# Side-chain substitutions in a nanobody against MutT4

A binder to this site on the putative mutator protein MutT4, from Eubacteriales, must cover hydrophobic side chains that lie among charged ones, mostly on loops. Burying the former is generally favorable, but burying a charge or a backbone polar group costs energy unless a partner replaces the displaced water. All structures and binding outcomes described here come from computation, not from measurement.

Target sequence: MKRIYPTRPIVAASPMVLWSGKVLLVRRRLEPSSGMWSFPGGVIELGETARDTAAREAFEECGIKIKVCELLGNVDSIFHDEKNQVMFHYVILVFRSEYLSGDIHNCDEHEETRWMPLSATGNYKLTRTASLALNWCGAISS

Starting nanobody: QVQLQESGGGLVQPGGSLRLSCAASGTRLRYSIVGWYRQAPGKERELVASIYGKDDTHYAESVEGRFTISRDNVKNTLYLQMNSLKPEDTAMYYCRDMSSGSWGQGTQVTVSS

Backbone model:
Amino acid sequence: MKRIYPTRPIVAASPMVLWSGKVLLVRRRLEPSSGMWSFPGGVIELGETARDTAAREAFEECGIKIKVCELLGNVDSIFHDEKNQVMFHYVILVFRSEYLSGDIHNCDEHEETRWMPLSATGNYKLTRTASLALNWCGAISS
Amino acid sequence: QVQLQESGGGLVQPGGSLRLSCAASGTRLRYSIVGWYRQAPGKERELVASIYGKDDTHYAESVEGRFTISRDNVKNTLYLQMNSLKPEDTAMYYCRDMSSGSWGQGTQVTVSS
């Protein structure tokens, strides 16, 4: 599947993983939004449900097993180049999720993986996806 | 702090081939959006090819099927293989780290009859 300058939107899934007043966040290395904090996640593979994607990516990227709960919503993540052509286009499904087991580790595609206190998320540069999803859950109402 | 240095340009006959190289420092091409642009006299720079992630590539219609972009993550070097060259491919070719916006100095490609 072509991800840069795609011929159509690409569907992805991310878990918003909650545990003990914290949310699991990763600091992105890859564009779009390099250097910003987001949820783990990735492209939905052919034959995979979005919920299966969310669980698989949490394990592959962060080393944890999760319970995937309700769909919180979707985010249209669209980025243009300097000539106003669509460079990236994702439709990202975000699921509220609960930590079950495992010790977090960081994969090579991320600068850092962290259990971030919900009260502290406002101090970090969050992707639009992470910011919106935290708002939907009411998890960042201050 | 990003530095990009192109090489491999030159004079070639129509139908010939050239391979451009771009050595990068201060950035890891593996994690960036990187590509080749060209600028012919009197024209704006245009994107020729780009590569992202593992092997996600994009080509301008004018070069698709003739040019191949590739990357060596160990050497941190971007390549452009140009086959079946035409006079209209004559331009200054630039390597760009599209993530940072940094440009190389360019290498001239001239296709003369």

Residues are numbered sequentially along each chain, without an antibody numbering scheme. The site comprises the target's N-terminal segment (Met1 to Tyr5), loops around Glu31, Glu82 and Asp108, and the strand residues Met87, Phe88 and Tyr90. Each variant is made from and compared with the baseline, the best design so far, which is initially the starting nanobody.

## Tyrosine 52 to phenylalanine

Changing tyrosine 52 to phenylalanine in CDR2 reduces predicted binding. The tyrosine packs against target Arg3, Ile4, Glu31 and Phe88 and hydrogen bonds to the Glu31 backbone, whereas the variant has no reliable pose. Phenylalanine lacks only the hydroxyl, suggesting that this position needs a hydrogen bond donor as well as a ring. Tyrosine stays.

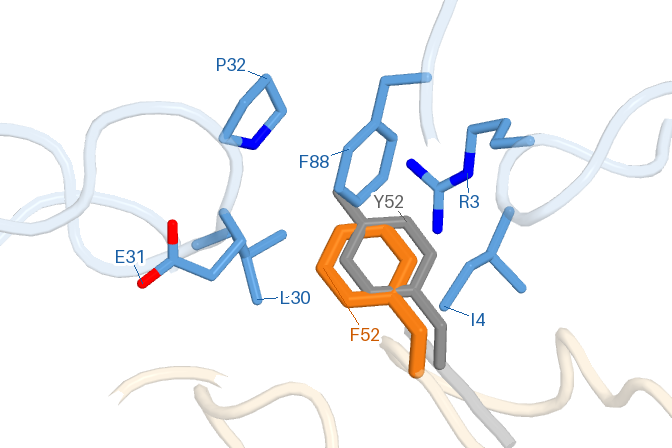
Tyrosine 52 to phenylalanine, with the old side chain gray, the new one orange and target residues, including Arg3, Ile4, Glu31 and Phe88, blue. The close-ups each come from a single predicted structure, whose polar contacts are dashed; a bond that most other predictions lack is treated as absent in the text.

## Serine 99 to isoleucine

With serine 99 changed to isoleucine in CDR3, predicted binding is essentially unchanged. Both side chains rest against target Glu31. Elsewhere, binder Tyr52 gains contact with target Leu30, while binder Arg30 loses its salt bridge to target Asp108. The larger side chain seems tolerated, but the baseline stands.

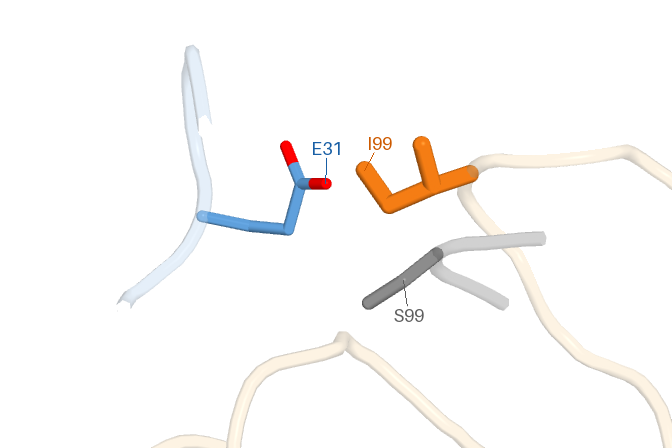
Serine 99 to isoleucine, beside target Glu31.

## Serine 99 to aspartate

The substitution of serine 99 to aspartate comes out far behind in the prediction and is discarded. The complex can no longer be modelled with confidence. Since serine and isoleucine both fit against target Glu31, repulsion between carboxylates is a likelier cause than size.

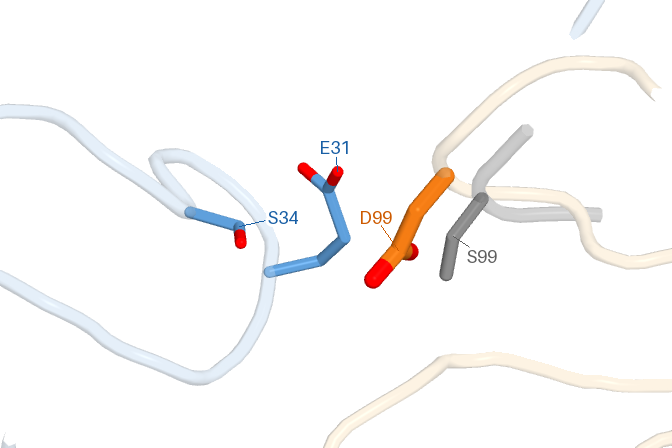
Serine 99 to aspartate, near target Glu31 and Ser34.

## Serine 50 to tryptophan

Serine 50 to tryptophan, in CDR2, is predicted to weaken binding greatly. The serine only grazes target Ile4 and Tyr5, and the variant yields no dependable pose. The gap is probably too small for an indole, and serine is retained.

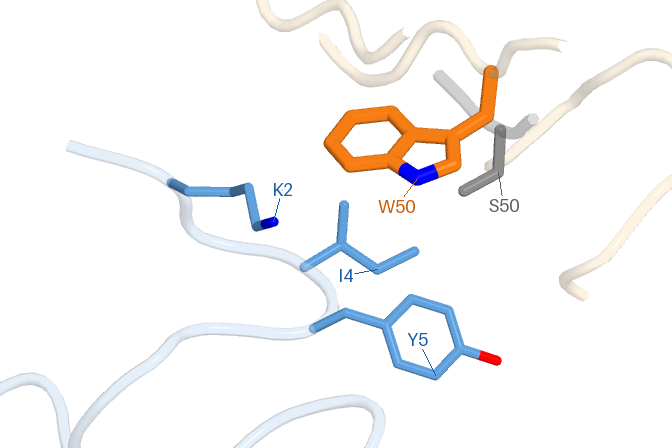
Serine 50 to tryptophan, with target Lys2, Ile4 and Tyr5.

## Isoleucine 33 to phenylalanine

Predicted binding falls sharply when CDR1 carries isoleucine 33 to phenylalanine. Isoleucine packs against target Ile4, Glu31 and Phe88, but with the ring in its place the docking becomes uncertain. Phenylalanine is also hydrophobic, so its bulk or shape is the probable fault. The baseline is kept.

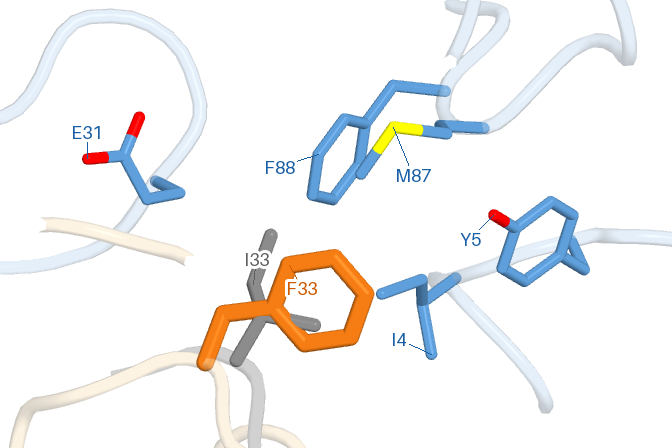
Isoleucine 33 to phenylalanine, among target Ile4, Glu31, Met87 and Phe88.

## Aspartate 56 to glutamine

Aspartate 56 to glutamine, in CDR2, comes out behind in the prediction. The aspartate lies against target Lys2 and Arg3 and hydrogen bonds to the Arg3 backbone. No trustworthy pose emerges for the longer, neutral glutamine, which may suit both the backbone geometry and the nearby positive charges less well. Aspartate remains.

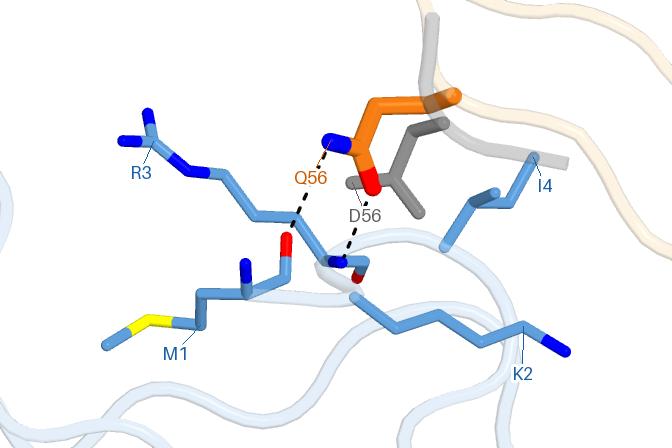
Aspartate 56 to glutamine, alongside target Met1 to Ile4.

## Threonine 57 to serine

Changing threonine 57 to serine in CDR2 leaves predicted binding about the same. Either residue makes only marginal contact with target Lys2, so the threonine methyl group appears to contribute little. The substitution is not adopted.

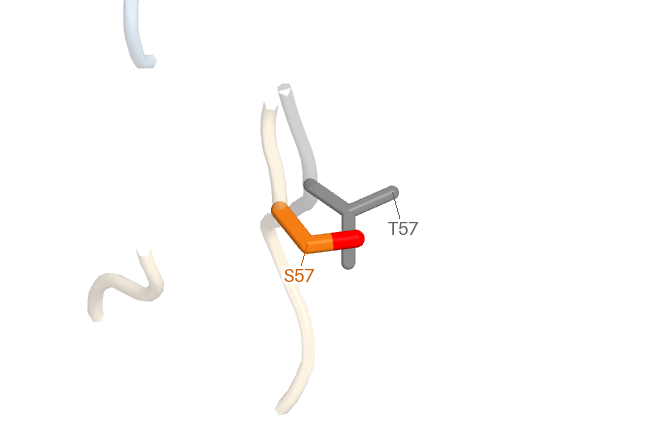
Threonine 57 to serine, with no target residue close enough to be drawn.

## Tyrosine 31 to tryptophan

Tyrosine 31 to tryptophan, in CDR1, improves predicted binding. The tyrosine packs against target Arg29 and Leu30 and hydrogen bonds to the side chain and backbone of Asp108. Tryptophan gives up those bonds but extends the packing to target Asp108 and Glu109. The broader contact apparently outweighs both that loss and the loss of the salt bridge from binder Arg30 to target Asp108. This variant becomes the baseline.

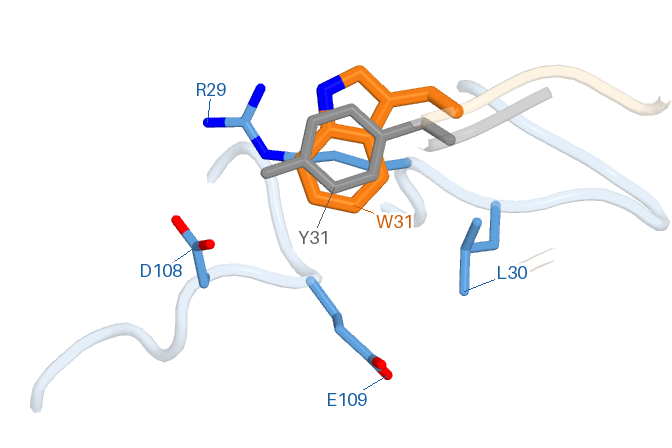
Tyrosine 31 to tryptophan, against target Arg29, Leu30, Asp108 and Glu109.

## Tryptophan 31 to aspartate and aspartate 56 to tyrosine

Together, tryptophan 31 to aspartate and aspartate 56 to tyrosine greatly reduce predicted binding, and neither is kept. The variant cannot be placed reliably on the target. The first substitution trades a broad ring for a negative charge near target Asp108 and Glu109. The second removes the carboxylate that, in this baseline, hydrogen bonds to the backbone of target Arg3 and Ile4. Either could be responsible.

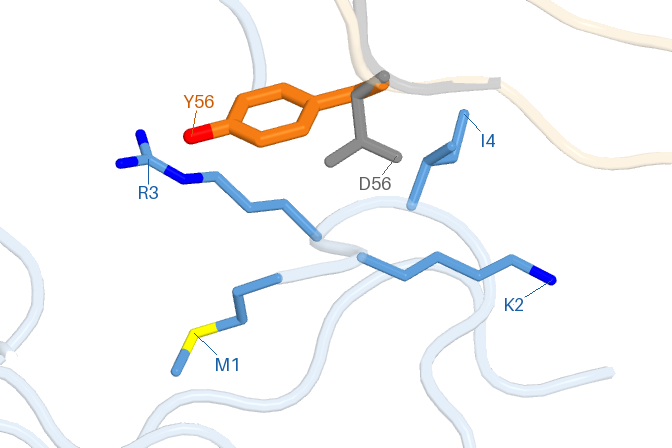
Aspartate 56 to tyrosine, with the variant laid onto the earlier design's pose beside target Met1 to Ile4.

## Isoleucine 51 to asparagine

Isoleucine 51 to asparagine, in CDR2, is predicted to weaken binding severely and is dropped. The isoleucine has no consistent target contact, so the contacts do not explain why the pose becomes uncertain. This residue commonly faces the nanobody core, where a polar replacement could unsettle the loop.

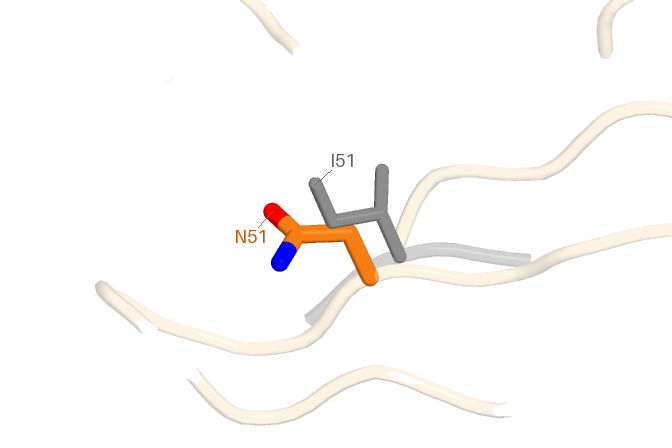
Isoleucine 51 to asparagine, with no target residue within drawing range.

## Isoleucine 33 to valine and serine 99 to isoleucine

The pair isoleucine 33 to valine and serine 99 to isoleucine comes out ahead in the prediction. Valine keeps contact with target Ile4 and Phe88 and exchanges Glu31 for Met87, while binder Ile99 rests on target Glu31 as serine did. Binder Trp31 also gains a backbone-to-backbone hydrogen bond with target Glu31.

A smaller residue at position 33 may let CDR1 settle closer, consistent with the phenylalanine result. However, valine is never tested alone, and Ile99 is neutral only on an earlier baseline, so the credit belongs to the pair. Both are carried forward.

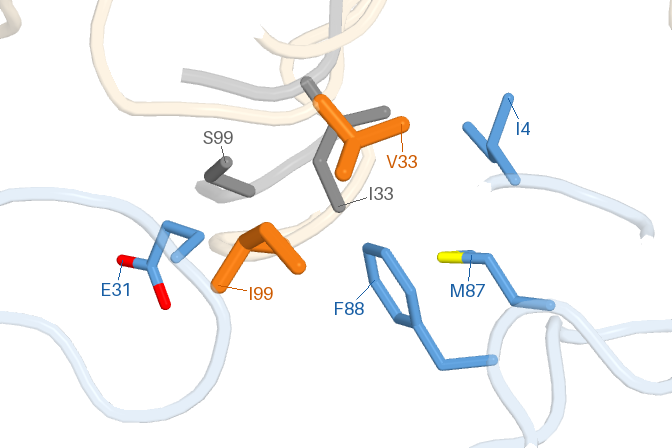
Isoleucine 33 to valine and serine 99 to isoleucine, with target Ile4, Glu31, Met87 and Phe88.

## Serine 32 to arginine

Predicted binding improves with serine 32 to arginine in CDR1. Serine scarcely reaches target Glu31, whereas arginine packs against it, forms a salt bridge with it and hydrogen bonds to target Ser34. Binder Val33 gains contact with target Glu31, and binder Ile99 with target Met87. Supplying a countercharge to a glutamate that the binder already crowds plausibly explains the gain. Arg32 joins the baseline.

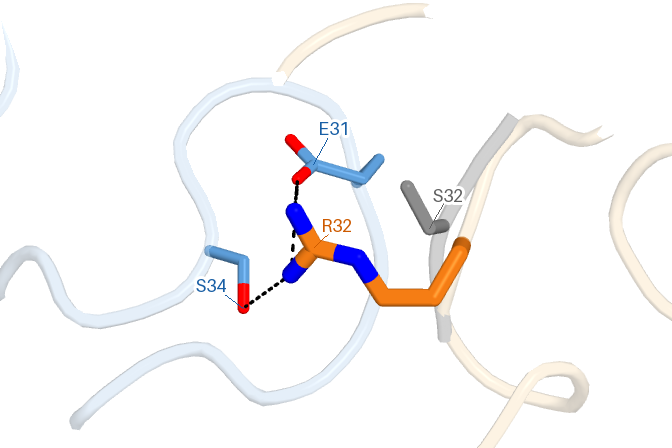
Serine 32 to arginine, with target Glu31 and Ser34.

## Tyrosine 52 to tryptophan

Tyrosine 52 to tryptophan is predicted to strengthen binding and is carried forward. Like tyrosine in this baseline, tryptophan packs against target Arg3, Ile4, Leu30, Glu31 and Phe88 and hydrogen bonds to the Glu31 backbone. Binder Arg32 loses its bond to target Ser34, binder Val33 loses target Ile4, and the intermittent salt bridge from binder Arg30 to target Asp108 is absent.

These contacts alone do not account for the improvement. The indole may fill the space more fully while still offering the donor that phenylalanine lacks.

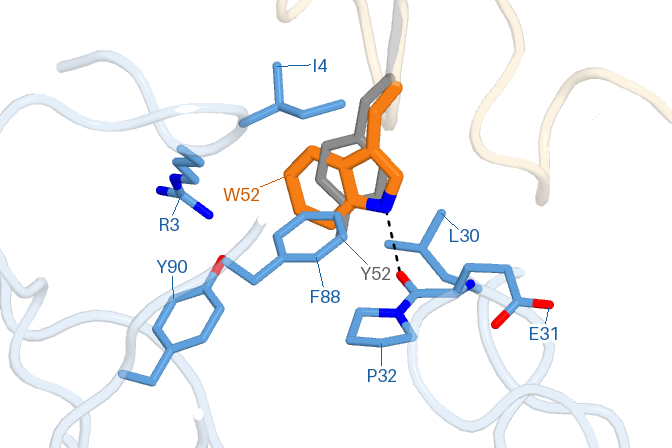
Tyrosine 52 to tryptophan, among target Arg3, Ile4, Leu30, Glu31 and Phe88.

## Aspartate 56 to tryptophan

With aspartate 56 changed to tryptophan, predicted binding is reduced. Aspartate packs along target Lys2, Arg3 and Ile4 and hydrogen bonds to the backbone of the last two, but tryptophan retains only packing on Arg3. Binder Lys54 gains a salt bridge to target Glu109, while binder Val33 loses target Met87 and binder Tyr37 loses its hydrogen bond to target Glu82. As with glutamine, the result suggests that a short carboxylate fits this segment best. Aspartate is kept.

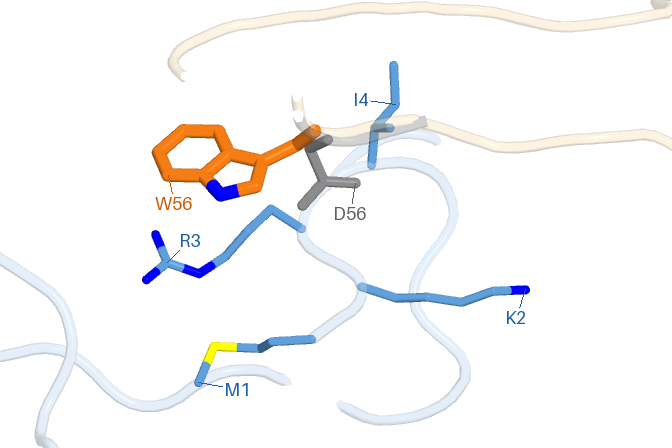
Aspartate 56 to tryptophan, next to target Met1 to Ile4.

## Arginine 30 to alanine and threonine 57 to lysine

Combining arginine 30 to alanine in CDR1 with threonine 57 to lysine puts the variant behind in the prediction, and the baseline stands. Position 30 loses a glancing contact with target Glu109 and keeps one with Leu30, while position 57 brushes target Lys2 and Ile4 as before. Such small changes explain little. Removing a positive charge near target Asp108 and Glu109, or adding one near Lys2, could each contribute.

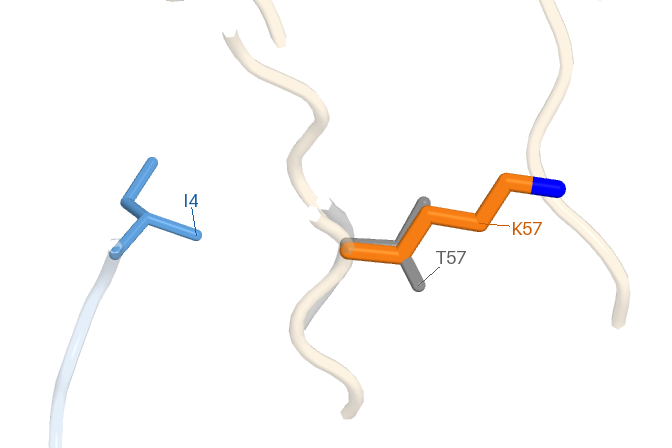
Threonine 57 to lysine, near target Ile4.

## The final design

The best design overall carries Trp31, Arg32, Val33, Trp52 and Ile99. It comes out far ahead of the starting nanobody in the prediction, and its interface is modelled with confidence.

Final nanobody: QVQLQESGGGLVQPGGSLRLSCAASGTRLRWRVVGWYRQAPGKERELVASIWGKDDTHYAESVEGRFTISRDNVKNTLYLQMNSLKPEDTAMYYCRDMISGSWGQGTQVTVSS

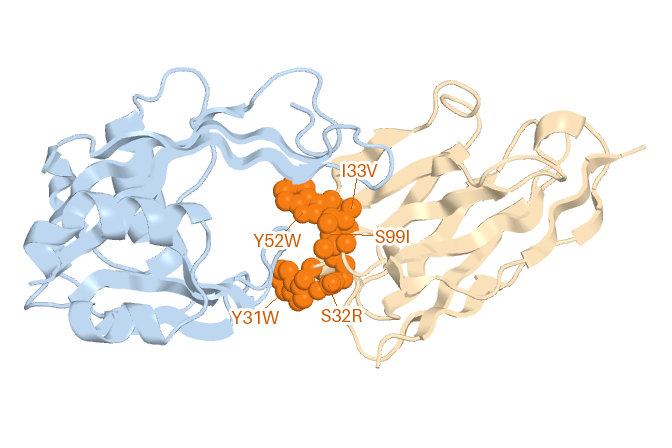
The final complex, with the target pale blue, the binder pale orange and side chains that differ from the start as orange spheres.

## What this target wants from a binder

The predictions favor a broad aromatic at binder position 31, covering target Arg29, Leu30, Asp108 and Glu109, and an aromatic with a hydrogen bond donor at 52, reaching the target Glu31 backbone. Tryptophan does best at both. They also favor arginine at 32 to pair with target Glu31, and aspartate at 56 to engage the target's N-terminal backbone. Valine at 33 and isoleucine at 99, favored as a pair, cover target Met87 and Phe88 between them.

Supporting contacts, not tested by substitution, link binder Tyr37 and Arg96 to target Glu82, binder Arg45 to target Lys83, binder Leu47, His58 and Met98 to target Tyr5, and binder His58 to target Lys2.

The predictions disfavor bulky rings at binder positions 33, 50 and 56, negative charge at 99, loss of the donor at 52 or the carboxylate at 56, and asparagine at 51, even though that position makes no steady contact with the target.